Recognition of RsfS by a series of antibody variants

RsfS is a bacterial ribosomal silencing factor, and the target here was the protein from Microthrix. Its site comprised a largely nonpolar loop, a set of strands bearing both hydrophobic and acidic side chains, and a helical region rich in tyrosine, leucine and arginine. All structures and binding outcomes described here were computed rather than measured.

Target sequence: MTLETDELTNLDVDTVALARAASFAADAKDGAAIEVLDVSGVQVMCDVFVLVSGRTERQVKAIADEVEAVVRERTGRTPQSVEGRDSLRWVLLDYGDVIVHAFVEEDRGYYRLERLYGDVPRLQWQ

Starting antibody Fv: VH: QVQLVQSGAEVKKPGSSVKVSCKASGGIFLYAFFHWVRQAPGQGLEWIGRIIPVRDRTNYNQKFKGRATITADKSTSTAYMELSSLRSEDTAVYYCARSDIGSFDYFQYWGQGTLVTVSS VL: QIQLTQSPSSLSASVGDRVTITCSASSSVSLIYWYQQKPGKAPKAWIYYTDELESGVPSRFSGSGSGTDYTLTISSLQPEDFATYYCQQFSNFTFTFGGGTKVEIK

Folding the sequences together gives this model.
């Protein structure tokens, strides 16, 4: 399976590859509602968000750990910063060009991000 | 609790520059977005620009034509706005405001404001 | 750049009245934000994501709208609601504010 990309997008190939690796890792840990958002037109911090939900804090940890492991294995990259490890309700993995958000499913933070970025392009990751 | 404390009022002559500071406490400075918004006497709110300290990236309202320079010092959790070539119409209260990655498109926290008076 | 037009620019109403102020965008926007500002004070975030109240905002306030037309409503005006209300949007890396609506208590 390959991540579908539009040749007319301005996204860097390495950015898409990292987002794909993160999405596969999240899926391997049964992450729900996995979305890859092209935020380059609205967000100045990064080009891509990867959003994923887990049902529990333990599953969010498993998703985040697997994302770190798979991204390191496939791309050689590690996060510049990681936030939210204490609570495990919203874990943020910042790779620079890609930010991975892993939420507990019921949290308002996930809903707010979906609502905030409702109009941005979604990239096929599978 | 997030707090933004700004530097004190300034009186400036036309043609000079002013640099206003905004010290942040509470929250995570690195993933905050710091904005500058001004309000001339009796007028509405006008966005000047913003900085994202984690990326050292800025965006400016085109109206300010390179006169505004926004910077951040991560070690002191302080954002700055410098406005050059001051004119009398730059007399205003200058506010810093903060947002973060989960709320980047609005101004959740505001500083107390800094009055800048430009007169000869 | 999207322009926001607030209407009315000012109004006077009695305690207990239902007050509605509008914010019209020059083209479609996804979300509108509202701020309350009292004389001599900094603005306060009041309503976010069009219809969510900030912490501490009384339940008599509500926000609604979509596309180009948005409203802030006060169901039963109180003396402490005397303020100017501003709407705001973000698009194309730019923040714009409406001109404000001054609410005065009779």

Numbering is sequential along each chain. Antibody residues are marked heavy or light, and unmarked residues belong to RsfS.

The first round combined heavy R55V/F104V with light D51Y and was predicted to weaken binding greatly. In the starting design, heavy Arg55 formed a salt bridge with Asp94, heavy Phe104 lay against Leu116 and Tyr117, and light Asp51 paired with Arg115. The variant could not be placed reliably, so the loss of charge pairs and aromatic surface was only a plausible cause.

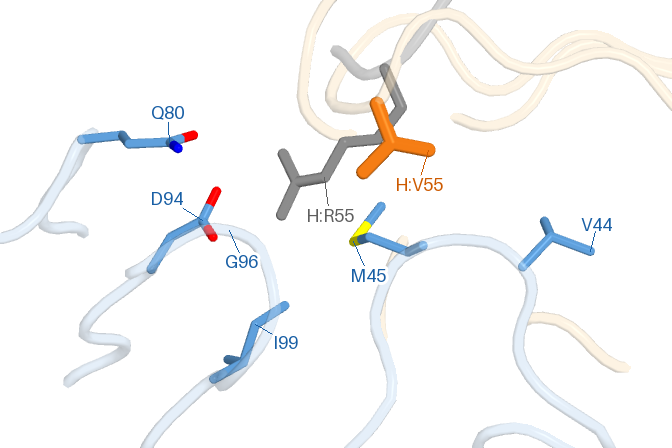
Heavy R55V overlaid on the earlier pose near Met45, Asp94 and Gly96, with the old side chain gray, the new one orange and target residues blue. Here and below, any dashes link polar atoms that lie close in one sampled model; some don't hold up in repeat predictions, and the text doesn't count them.

Heavy R55Y, tried alone, was predicted to weaken binding. Besides its salt bridge, this CDR-H2 arginine had made hydrogen bonds to the backbone of Met45 and Gly96. An uncharged tyrosine probably could not reproduce that arrangement, although its position remained uncertain.

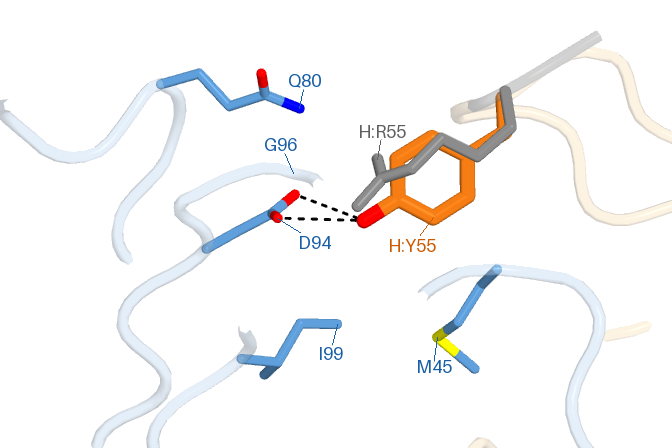
Heavy R55Y near Met45, Asp94 and Gly96.

In round three, heavy I101L left predicted binding essentially unchanged. The CDR-H3 isoleucine had touched Met45, Phe49 and Leu92, whereas leucine kept only Met45. The contacts did not explain why this cost so little, and isoleucine stayed.

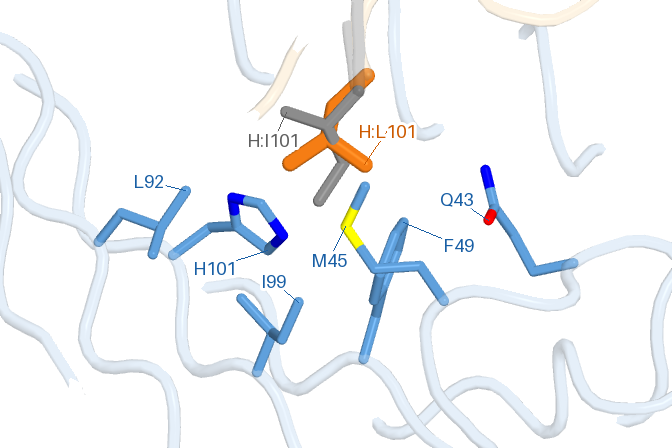
Heavy I101L with Met45, Phe49 and Leu92.

Heavy Y31N/D105V/Y106D was predicted to weaken binding. Heavy Tyr31 had rested on Met45, Glu83 and Leu92 while hydrogen bonding to Asp94; heavy Asp105 had met Leu116, and heavy Tyr106 had grazed Arg112. Losing the well-packed ring of heavy Tyr31 may have mattered, but no dependable model of the complex emerged and the effects could not be separated.

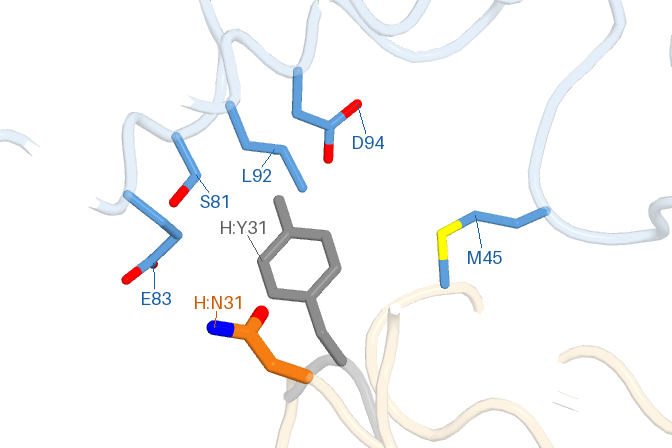
Heavy Y31N overlaid on the earlier pose beside Met45, Glu83, Leu92 and Asp94.

Round five, heavy Y31S/R55V/R57M, was predicted to weaken binding sharply. It removed the side chains bonded to Asp94, along with heavy Arg57, which had hydrogen bonded to the Val44 backbone. The binding geometry was unresolved, but stripping these neighbouring polar anchors together was a likely cause. The starting design remained the best so far.

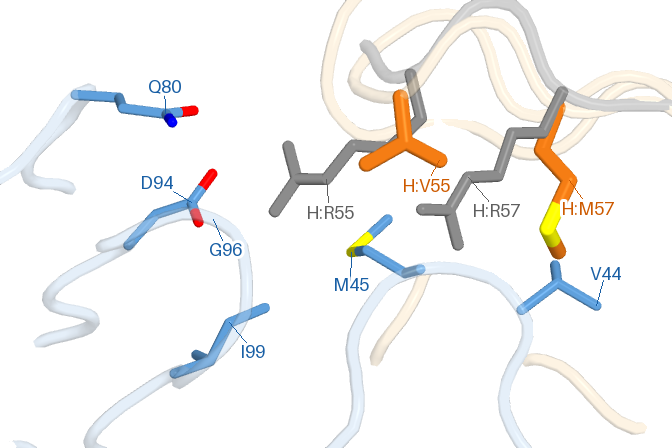
Heavy R55V/R57M overlaid on the earlier pose near Val44, Met45 and Asp94.

Heavy G102L was predicted to strengthen binding greatly and was carried forward. Glycine had only brushed Trp90, Leu113 and Leu116. Leucine reached from CDR-H3 to Phe49, Trp90, His101 and Phe103 on the strands and to helical Tyr111 and Leu113, while its backbone hydrogen bonded to Tyr117. Filling this largely aromatic pocket probably outweighed the loss of a hydrogen bond between light Ser30 and Asp119.

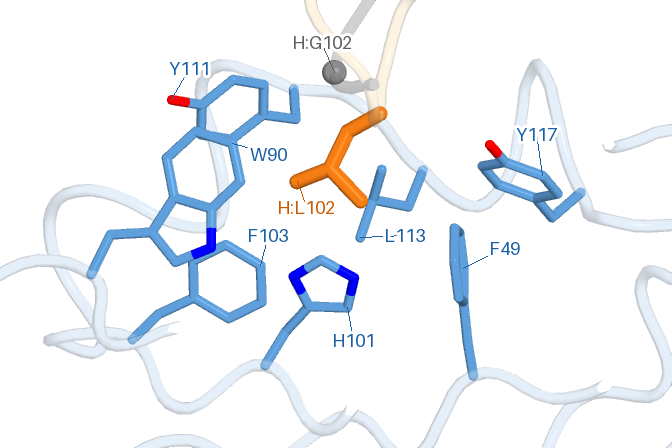
Heavy G102L among Phe49, Trp90, His101, Phe103, Tyr111 and Leu113.

Round seven added heavy F33Y, which was predicted to strengthen binding by another large step and gave the best design so far. The CDR-H1 phenylalanine had contacted Val44 and Met45. Tyrosine gave up Met45 but stayed on Val44 and hydrogen bonded to Gln43, suggesting that its hydroxyl suited a polar spot in this greasy loop.

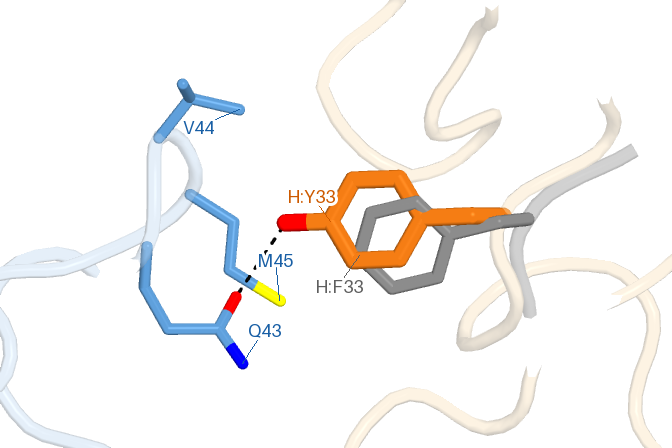
Heavy F33Y beside Gln43, Val44 and Met45.

On that background, heavy I52W was predicted to weaken binding severely. Tryptophan retained the isoleucine's contact with Met45 and reached Ile99, but heavy Tyr31 lost Met45 and its bond to Asp94, bonding instead to the backbone of Glu83 and Gly84. The bulky indole appeared to displace a useful neighbour.

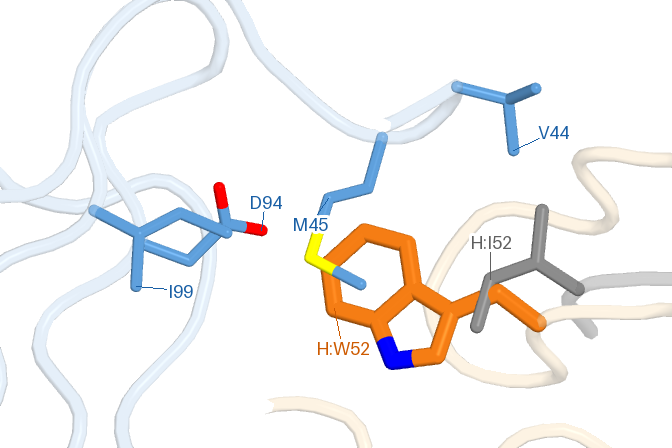
Heavy I52W with Met45, Asp94 and Ile99.

Light L31Y, in round nine, was predicted to weaken binding. The CDR-L1 leucine had sat against Leu116, whereas tyrosine lay along Arg115 and bonded to its backbone. The new hydrogen bond apparently did not repay the lost nonpolar contact.

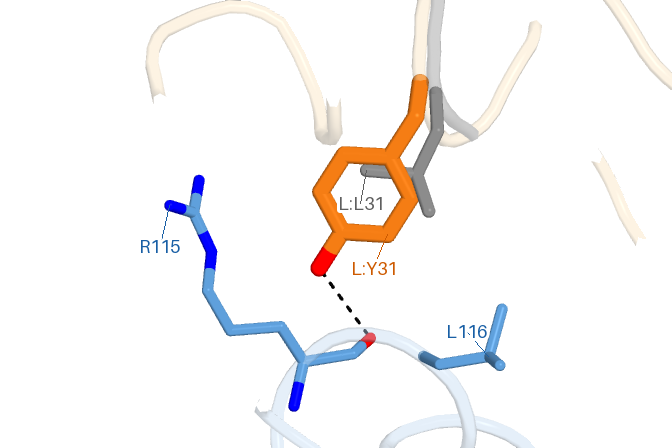
Light L31Y beside Arg115 and Leu116.

Heavy R50K/I101L with light Y49D made no appreciable difference to predicted binding and was not kept. Heavy position 50 skimmed Val44 as either residue, and heavy Leu101 exchanged Trp90 for Phe49. Light Asp49 preserved a backbone hydrogen bond to Arg115 but lost the tyrosine's helical packing and its bond to Tyr111. New contacts from heavy Tyr33 and light Phe90 to the target loop may have compensated.

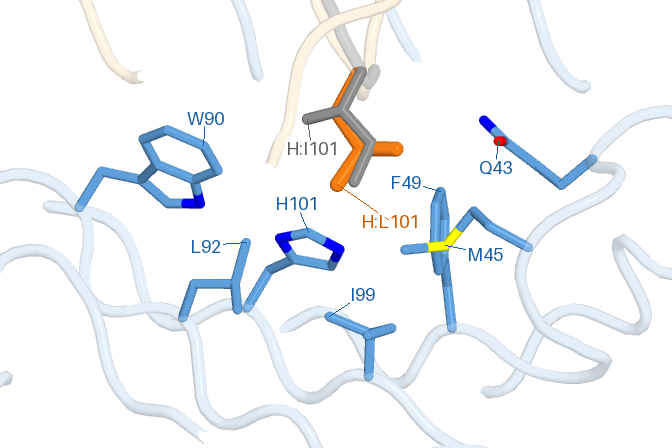
Heavy I101L near Gln43, Met45, Phe49 and Trp90.

Round eleven joined heavy F104L to light Y49F/F93D and was predicted to weaken binding greatly. Heavy Leu104 kept Gln43 but lost Val42, Leu116 and Tyr117. Light Phe93 had covered Gly41 through Val44, where aspartate found no lasting contact, and light Phe49 lacked the bond to Tyr111. Reduced aromatic cover of the loop was a reasonable explanation, though no substitution was isolated.

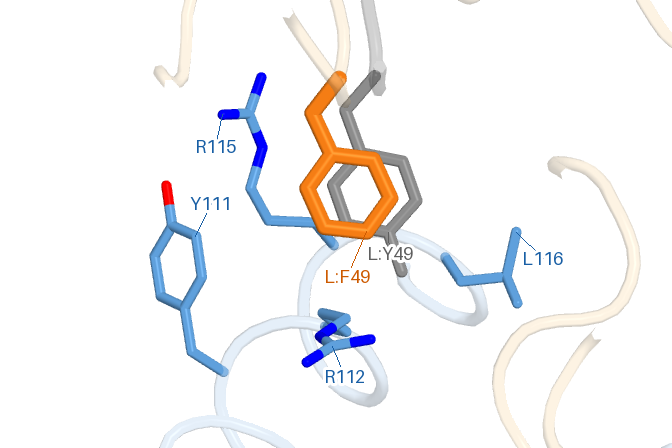
Light Y49F with Tyr111, Arg112, Arg115 and Leu116.

Heavy Y33L/S103G with light Y49H was also predicted to weaken binding by a wide margin. Heavy Leu33 touched Val44 and Met45 but lost the hydrogen bond to Gln43, heavy position 103 remained marginal, and light His49 kept only its backbone bond to Arg115. Round seven made the missing heavy Tyr33 hydroxyl a suspect, without excluding the other changes.

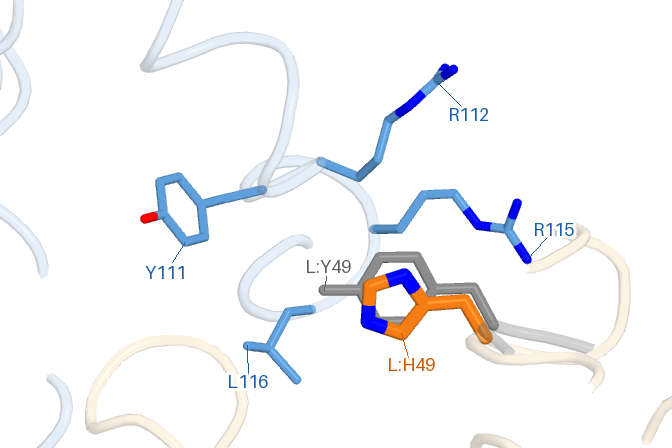
Light Y49H with Tyr111, Arg112, Arg115 and Leu116.

With light E52D, predicted binding held steady, and glutamate was retained. The shorter side chain still formed salt bridges with Arg112 and Arg115, so either acid seemed able to reach these flexible partners.

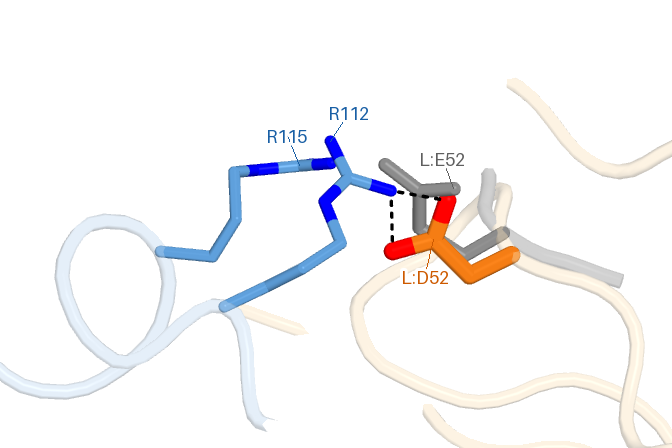
Light E52D beside Arg112 and Arg115.

Round fourteen, heavy R55S/I101L/S103L, left predicted binding about level and was set aside. Heavy Ser55 lost the arginine's polar bonds, while heavy Leu101 again traded Trp90 for Phe49 and heavy Leu103 settled against Tyr111. The arginine was therefore dispensable in this combination, perhaps because of the new packing or the support of heavy Leu102 and heavy Tyr33.

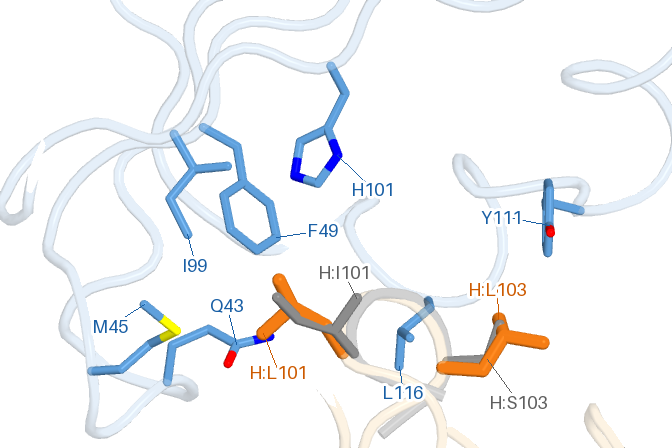
Heavy I101L/S103L near Met45, Phe49 and Tyr111.

Heavy L30D/R57I/D105T was predicted to strengthen binding and became the best design so far. Heavy position 30 had no persistent contact before or after. Heavy Ile57 stayed against Val44 without the arginine's hydrogen bond, and heavy Thr105 met Leu116 as aspartate had. Uncharged residues may have suited these nonpolar partners better, but the contacts alone did not explain the gain.

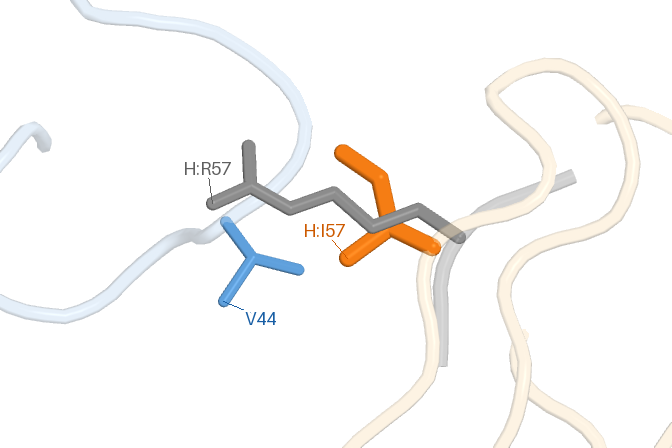
Heavy R57I beside Val44.

Round sixteen, heavy Y31I/D100M/L102W, was predicted to weaken binding greatly. Heavy Ile31 lost Ser81, Leu92 and the hydrogen bond to Asp94, and heavy Met100 made no stable contact where aspartate had grazed Tyr111. Heavy Trp102 kept Trp90 and Leu113 but lost Phe49, His101, Phe103 and Tyr111. It was probably too large for the pocket, although its share of the decline was unknown.

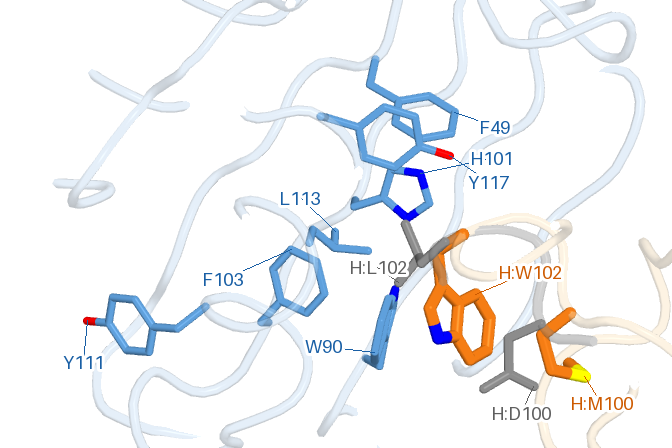
Heavy D100M/L102W near Phe49, Trp90, Tyr111 and Leu113.

The best design overall came from round fifteen and carried heavy L30D/F33Y/R57I/G102L/D105T with an unchanged light chain. It had a confidently modelled interface and was predicted to bind far more strongly than the start.

Final sequence: VH: QVQLVQSGAEVKKPGSSVKVSCKASGGIFDYAYFHWVRQAPGQGLEWIGRIIPVRDITNYNQKFKGRATITADKSTSTAYMELSSLRSEDTAVYYCARSDILSFTYFQYWGQGTLVTVSS VL: QIQLTQSPSSLSASVGDRVTITCSASSSVSLIYWYQQKPGKAPKAWIYYTDELESGVPSRFSGSGSGTDYTLTISSLQPEDFATYYCQQFSNFTFTFGGGTKVEIK

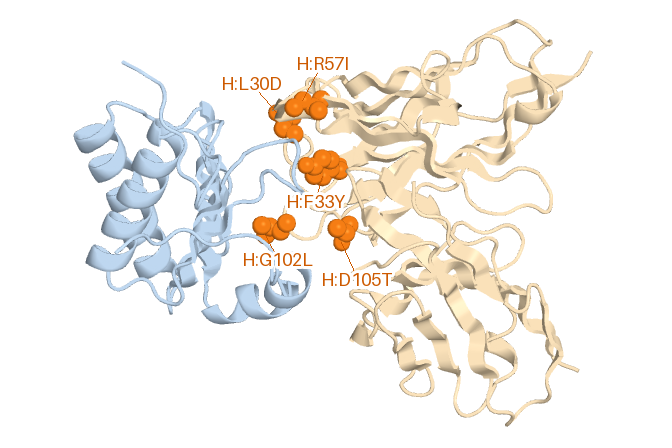
The final complex, with RsfS pale blue, the antibody pale orange and the substituted side chains as orange spheres.

The predictions most clearly favored leucine at heavy 102, filling the pocket between the strands and the helical region, and tyrosine at heavy 33, bonding to Gln43. Around them, the preferred design kept tyrosine at heavy 31 against Leu92 and Asp94, phenylalanines at heavy 104 and light 93 over the loop, and aliphatic residues at heavy 52 and 101 against Met45 and at light 31 against Leu116. Acids at light 51 and 52 faced the target's arginines, and heavy Arg55 paired with Asp94, although it was replaceable in one later combination. The predictions disfavored larger aromatics at heavy 52 and light 31, tyrosine at heavy 55, and combinations that put tryptophan at heavy 102 or removed the rings at heavy 31, heavy 33, heavy 104 or light 93.